Fitting a helical minibinder to a biotin carboxyl carrier protein

How does a binder grip a surface where aromatic rings and prolines lie among charged side chains? It must cover the greasy parts without stranding polar groups away from water. That is the problem posed by this patch of strands and loops on the biotin carboxyl carrier protein of acetyl-CoA carboxylase from a Planctomycetota bacterium.

Target sequence: MDEGGLTELHYAQGETEVRLSRQNKMPVVHSVAAPAAPVAAAAPPPDVVEDDNALYFTSPMVGTYYSKPNPESDSYVKVGDSVSGDDVICILEAMKVFNEIHAEFSGTIVEILVADGDTVEYGQNMFKYQA

Starting binder, 94 residues: SRRRRRLRRIIRMEQRLLRRLRREGASDREIMRRIIRLLEREMPELFRNGDLREYKERFEKIVKQAKRGKISLKRFERRINFLFWYIWIFLARQ

Here is the predicted structure of the unmutated complex.
């Protein structure tokens, strides 16, 4: 009997994932510049080219981050991995309910900004990736 | 702790069995049957103190549904993995 797929699919289509995906799709060109010296036109390249290829996956909920399916497994993702929108990339736990979190994006993980056991807030950057 | 080390060992045994059975081409029903047998043998020692009663009850329910064919191997594995996390966190906070 294969009932797990229906429950998983329904849960994965939760409101939170949809809203966060839309937030993640609106990168603003004016993103933080930085420590560049003011008016350095002849010196370094403009700092407006910050991490312009870098995108962030943000947390869809308040919870506790776990990178892997159980305490002894390999992590769902590592830096350098390519992911697609259907991939489970982590678990978020809230009020003793564990949720598999899907990427909802396609790209390569550049940095993982959280560690097992960390509390995350709604909208907190969790993964840095490149499309 | 001793119980966390035991849980780690149980999880490793389960993962090794799962990998072997998949390599051998075992069906989902056979895999689930073999994993259940392993867990029914190994988990009771973790539950001996009584302080894991809620998790013991969850374990028994998951196994009962699996034996009745009510859940897939994929869902069984996920629910067991979440149970392992619940127990791990509980034991870490002792």
């Amino acid at each position: 009997m294969d009932e797990g797929g229906l429950t998983e699919l329904h849960y994965a289509q939760g409101e939170t994932e949809v809203r966060l995906s839309r937030q993640n799709k609106m990168p603003v060109v004016h993103s933080v510049a930085a420590p560049a010296a003011p008016v350095a036109a002849a010196a370094p390249p403009p700092d407006v080219v910050e991490d312009d290829n870098a995108l962030y996956f943000t947390s869809p909920m308040v919870g506790t981050y776990y990178s892997k399916p159980n305490p002894e497994s390999d992590s769902y993702v590592k830096v350098g991995d390519s992911v697609s929108g259907d991939d489970v990339i982590c678990i978020l736990e809230a009020m003793k309910v564990f949720n598999e979190i899907h990427a909802e994006f396609s790209g390569t993980i550049v940095e993982i900004l959280v560690a097992d056991g960390d509390t995350v807030e709604y909208g907190q950057n969790m993964f840095k990736y490149q499309a | 702790s001793r119980r966390r080390r035991r849980l780690r060992r149980i999880i490793r045994m389960e993962q090794r069995l799962l990998r072997r059975l998949r390599r051998e081409g075992a069906s989902d029903r056979e895999i689930m049957r073999r994993i259940i047998r392993l867990l029914e043998r190994e988990m009771p020692e973790l539950f001996r103190n009584g302080d894991l009663r809620e998790y013991k009850e969850r374990f028994e329910k998951i196994v009962k549904q699996a034996k009745r064919g009510k859940i897939s191997l994929k869902r069984f594995e996920r629910r067991i993995n979440f149970l392992f996390w619940y127990i791990w966190i509980f034991l870490a906070r002792q």

All structures and changes in binding here are computed, not measured. Each design makes swaps in the template, the best binder so far, and they carry forward only where stated. Swapped residues always belong to the binder, which initially meets the target with helices 1 and 4.

We begin with K56R in helix 3, where Lys56 has no lasting target contact. The swap is expected to leave the complex about as stable. The binder shifts, but arginine finds no partner either, which probably explains the indifference.

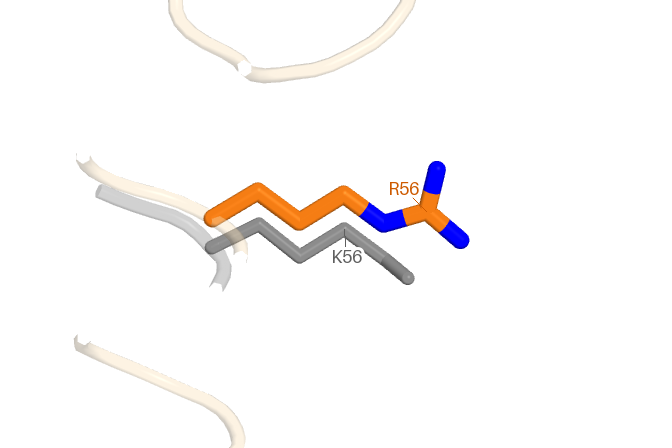
Close-up of K56R, old side chain gray and new orange, with no target residue (blue in later close-ups) near enough to draw. These views use one predicted model apiece and draw its polar contacts as dashes; the text goes by what most predictions agree on, which may be fewer bonds.

In K70I+R75A+R78L, only Arg78 of helix 4 starts with a partner, forming a salt bridge to target Glu100. The predicted complex is looser than the template's. None of the new residues engages the target, and binder Asn81 leaves target Pro69. The lost bridge is a plausible cause, though not isolated.

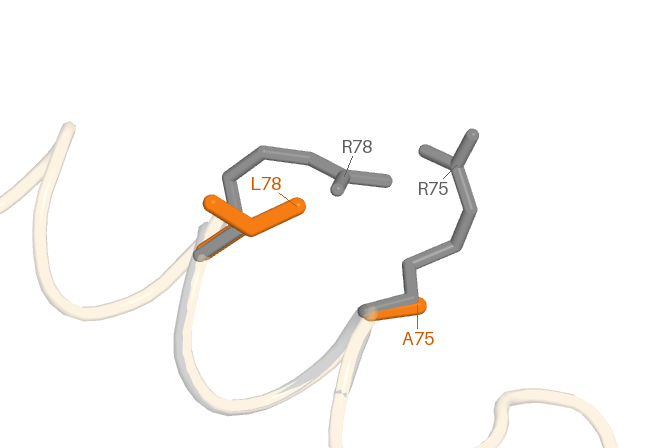
R78L and R75A, with the old binder laid onto the new pose.

I89F enlarges a helix 4 residue that rests against target Tyr66. The prediction is affinity-reducing. Phenylalanine also reaches target Asp116 and Gly117, but the binder moves: its Trp85 leaves target Phe98, and its Tyr86 loses a hydrogen bond to the backbone of target Lys96. Here the losses seem to outweigh the added reach.

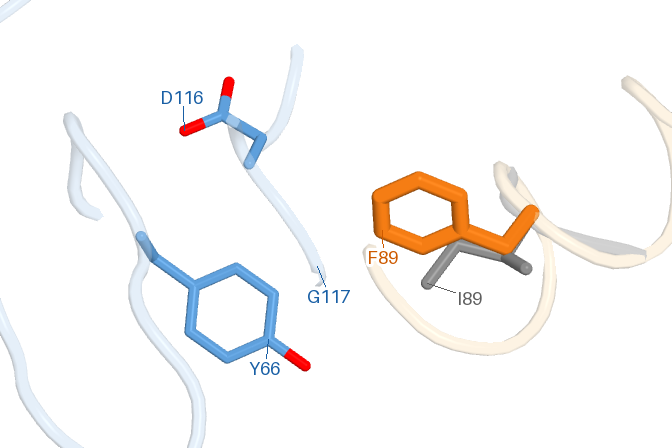
I89F beside target Tyr66, Asp116 and Gly117.

F82L replaces a helix 4 ring lying against target Ile91 and Phe98. Expect essentially unchanged binding. Leucine meets target Glu93, Lys96 and Phe98, and binder Tyr86 gains a hydrogen bond to that glutamate, while binder Trp85 loses packing against target Pro69 and Phe98. These changes may cancel.

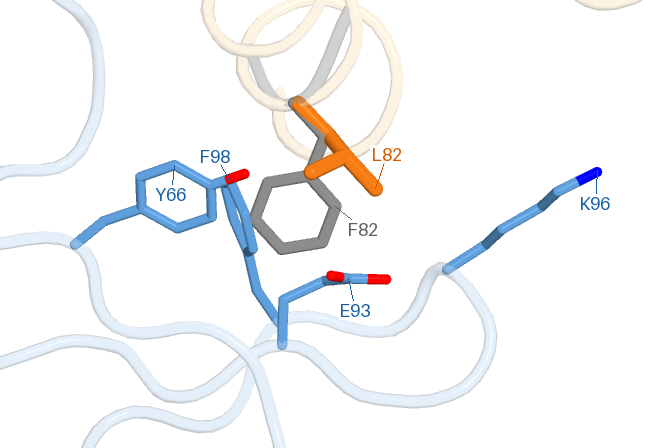
F82L among target Tyr66, Glu93, Lys96 and Phe98.

Q15M+K70T+N81T alters Gln15, hydrogen-bonded to target Ser73, the unengaged loop residue Lys70, and Asn81, which touches target Pro69 and hydrogen-bonds to Asn70. The modelled complex is far looser. No reliable binding arrangement emerges, so blaming the loss of asparagine is only a guess.

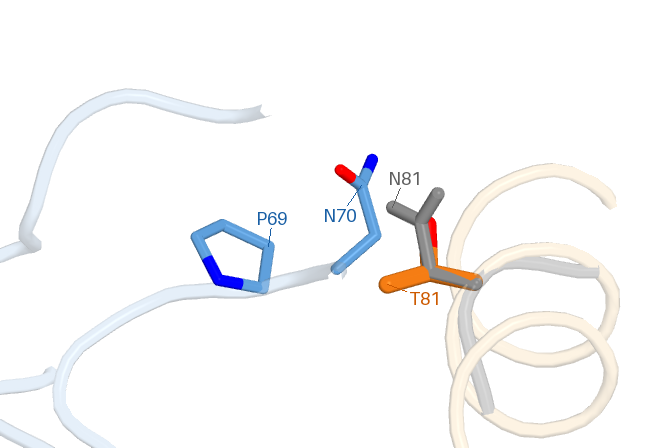
N81T laid onto the template's pose, near target Pro69 and Asn70.

Q15M+I35V+I89F changes Gln15 at target Ser73, Ile89 at target Tyr66, and Ile35, off the interface in helix 2. The combination is predicted to be affinity-enhancing and becomes the template. Met15 lies against target Glu72, as binder Arg12 now does too, and Phe89 again reaches target Asp116 and Gly117. Since I89F alone was unfavorable, its companions probably matter, but no single swap can take the credit.

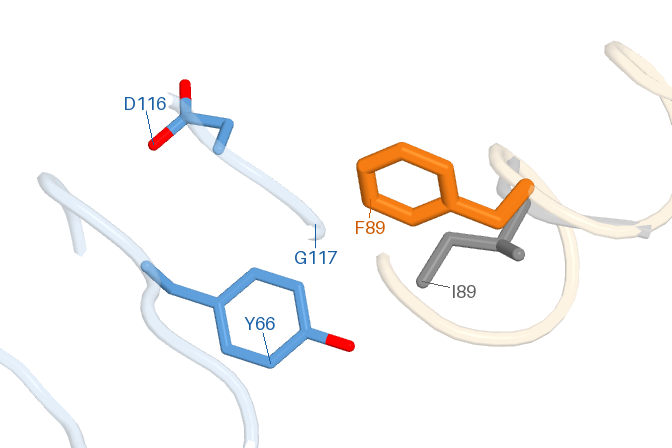
I89F within the triple swap, beside target Tyr66, Asp116 and Gly117.

R58P+F84M+F89D replaces Arg58, near the like-charged target Lys96, Phe84, grazing target Asn70 and Pro71, and Phe89, spanning target Tyr66, Asp116 and Gly117. It is expected to weaken the complex greatly. Asp89 hydrogen-bonds to target Tyr66 but loses the other partners, Met84 only grazes the target, and Pro58 makes no contact. An acid near target Asp116 and a proline in helix 3 could each be costly.

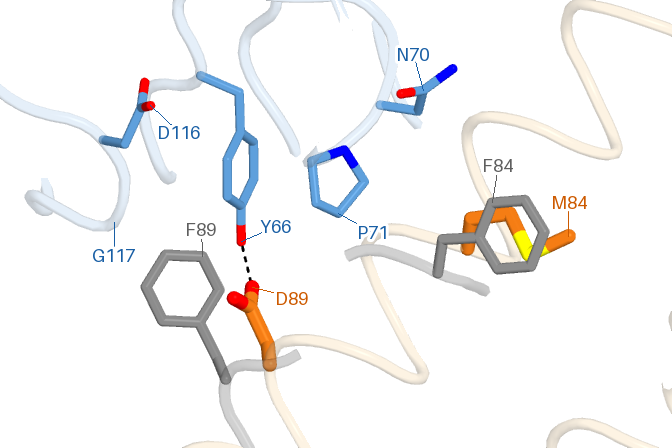
F89D and F84M with target Tyr66, Asn70, Pro71, Asp116 and Gly117.

M15P changes the helix 1 methionine resting on target Glu72. The computed complex is much looser, with no dependable placement for the binder. Proline lacks a backbone amide hydrogen and may distort the helix facing this target loop.

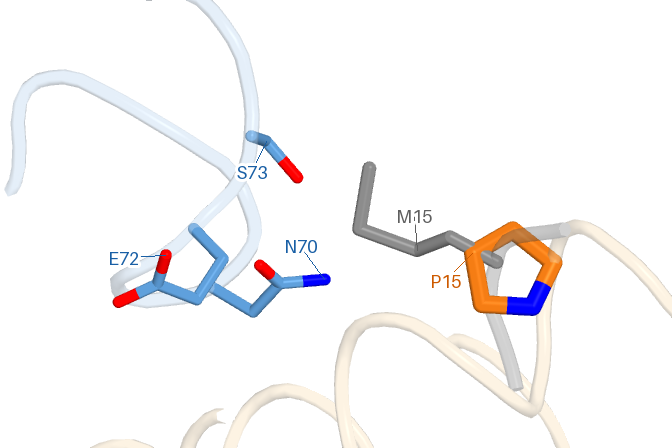
M15P near target Asn70, Glu72 and Ser73.

F82L returns on the current template, where Phe82 touches target Glu93, Lys96 and Phe98. The prediction is strongly affinity-enhancing, and this design becomes the template. Leucine keeps those partners, while binder Arg78 gains a salt bridge to target Glu100 and binder Asn81 reaches target Phe98. The smaller side chain may let helix 4 settle better. The same swap looked neutral earlier, so its value evidently depends on the surrounding sequence.

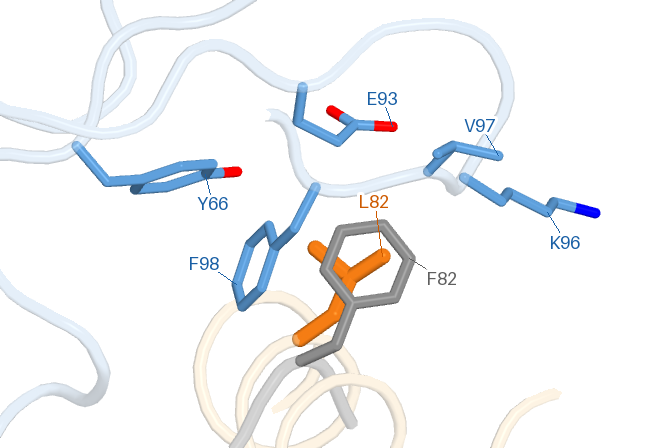
F82L among target Tyr66, Glu93, Lys96, Val97 and Phe98.

R8H+L82M+W85M changes that leucine, Arg8, salt-bridged to target Glu72, and Trp85, which spreads across target Tyr66, Phe98, Asp116 and the Lys68 to Pro71 loop, hydrogen-bonding to the loop's backbone. Expect a much weaker complex. The new contacts cannot be assigned with confidence. Losing so well-connected a tryptophan is the leading suspect, although the other swaps may contribute.

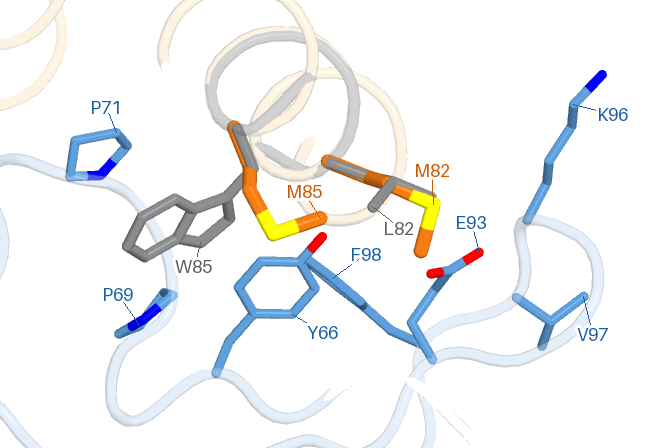
W85M and L82M laid onto the template's pose, with target residues including Tyr66, Pro69 and Phe98.

R68S replaces a helix 3 arginine with no steady target partner. The predicted complex is about as tight as the template's, which stays. Serine is equally unengaged, suggesting that this position contributes little.

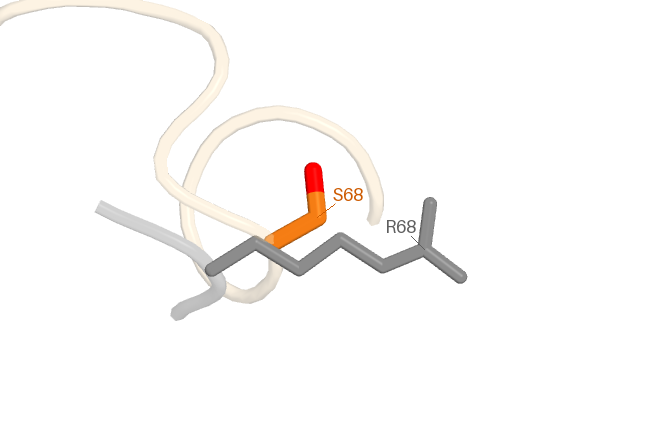
R68S, with no target residue near enough to draw.

F84D+Y86F+F89L alters Phe84, skimming target Asn70 and Pro71, Tyr86, hydrogen-bonded to target Glu93, and Phe89, on target Tyr66, Asp116 and Gly117. It is computed to be strongly affinity-reducing. Asp84 hardly meets the target, Phe86 packs without the hydrogen bond, and Leu89 retains only target Tyr66. The missing hydroxyl, shorter reach and new charge could all matter.

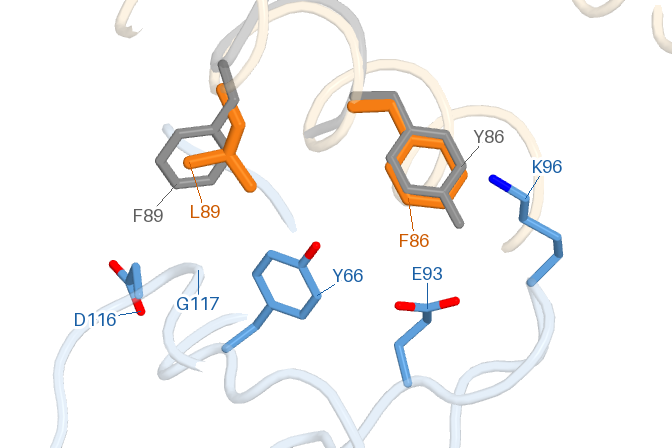
Y86F and F89L with target Tyr66, Glu93, Lys96, Asp116 and Gly117.

I11V+R78F+L82V changes Ile11, lying along target Asn70 to Glu72, Arg78, paired with target Glu100, and Leu82, beside target Phe98. These swaps are expected to weaken the complex severely. No trustworthy structure results. Shortening hydrophobic side chains while removing a salt bridge may undermine both contact helices.

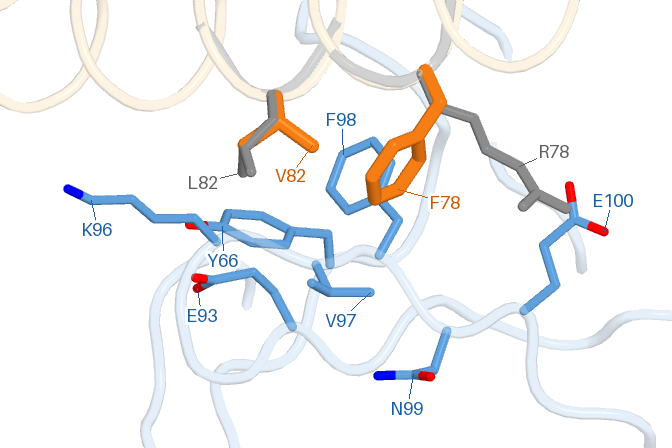
L82V and R78F laid onto the template's pose, with target residues including Glu93, Phe98 and Glu100.

N81S replaces the asparagine that hydrogen-bonds to target Asn70 and touches target Pro69 and Phe98. The modelled complex is far looser. The binder shifts, and serine keeps only Phe98. It is probably too short to reproduce the amide's bond to the loop, a limitation the earlier threonine would share.

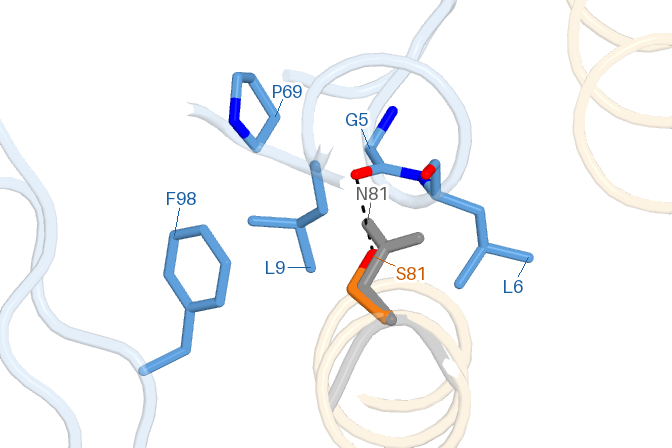
N81S with target residues including Pro69 and Phe98.

M15E+N81S+L82V changes the same asparagine, along with Met15 on target Glu72 and Leu82 on target Glu93, Lys96 and Phe98. The prediction is sharply affinity-reducing, and the binder's placement is uncertain. N81S alone could account for this, though Glu15 may also repel target Glu72.

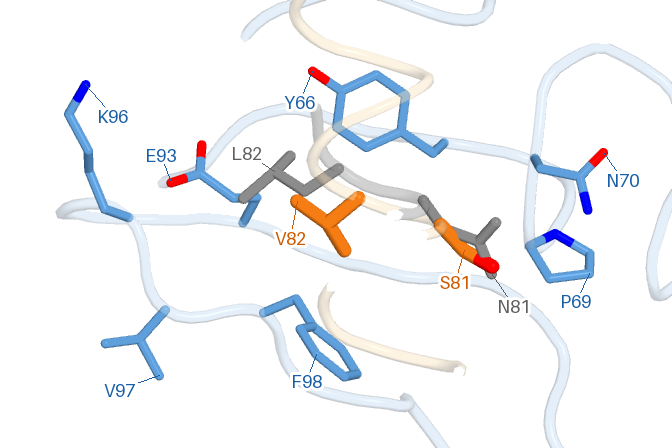
L82V and N81S with target residues including Asn70, Glu93 and Phe98.

M15H puts a polar ring where methionine leans on target Glu72. Expect a far weaker complex. Histidine holds no lasting contact, binder Ile11 leaves target Asn70, and binder Tyr86 leaves target Lys96. A flexible, nonpolar chain probably lies along the glutamate's carbons more easily.

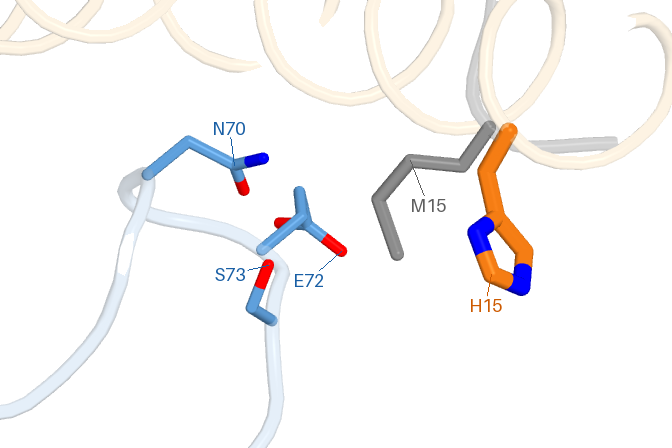
M15H near target Asn70, Glu72 and Ser73.

L82Y exchanges the leucine nestled among target Glu93, Lys96 and Phe98. The computed complex is much looser. Tyrosine hydrogen-bonds to the backbone of Phe98 but loses the other partners, and binder Asn81 lets go of that phenylalanine. The new bond apparently cannot pay for poorer packing.

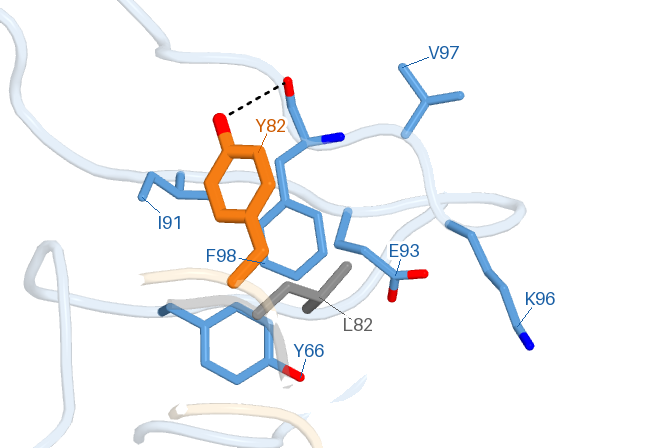
L82Y among target Tyr66, Ile91, Glu93, Lys96, Val97 and Phe98.

W88D replaces the helix 4 tryptophan resting on target Pro71. It is predicted to be affinity-reducing. Aspartate still touches the proline, as binder Arg8 now does, but binder Tyr86 leaves target Lys96. A small charged group likely covers a proline less well than a broad aromatic face.

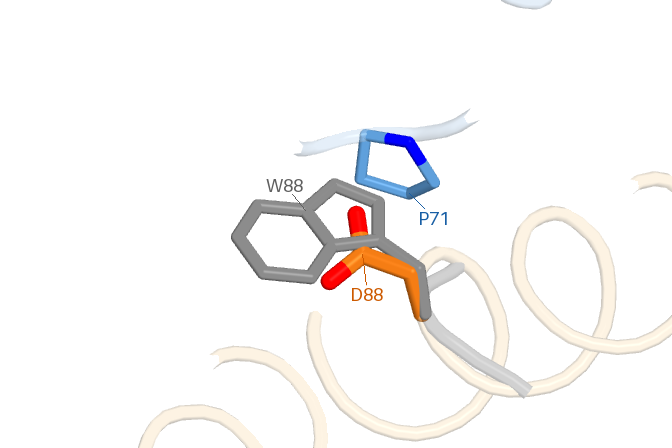
W88D beside target Pro71.

The best design overall carries Q15M+I35V+F82L+I89F. It is predicted to bind far better than the start, with a confidently modelled interface.

Its sequence: SRRRRRLRRIIRMEMRLLRRLRREGASDREIMRRVIRLLEREMPELFRNGDLREYKERFEKIVKQAKRGKISLKRFERRINLLFWYIWFFLARQ

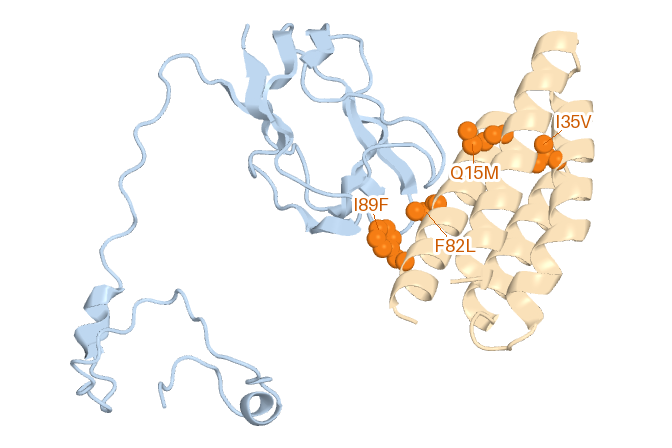
The whole final complex, target pale blue and binder pale orange, with side chains that differ from the start as orange spheres.

The predictions favor a binder whose helix 4 combines hydrophobic cover with well-placed polar groups. Binder Trp85 spans the site, Asn81 bonds to target Asn70, and Trp88 covers target Pro71. In the improved background, position 82 prefers leucine to phenylalanine or tyrosine. Binder Arg78 and Tyr86 meet target Glu100 and Glu93, although they, like Trp85, were never swapped alone. Binder Phe89 extends past target Tyr66, but looks favorable only in combination.

On helix 1, the favored design surrounds target Glu72 with positive Arg8 and Arg12 and nonpolar Ile11 and Met15. The predictions argue against proline or histidine at binder position 15, a shorter side chain at 81, and acids in place of the helix 4 aromatics. They also reward the fit of the whole interface over an extra contact at any one position.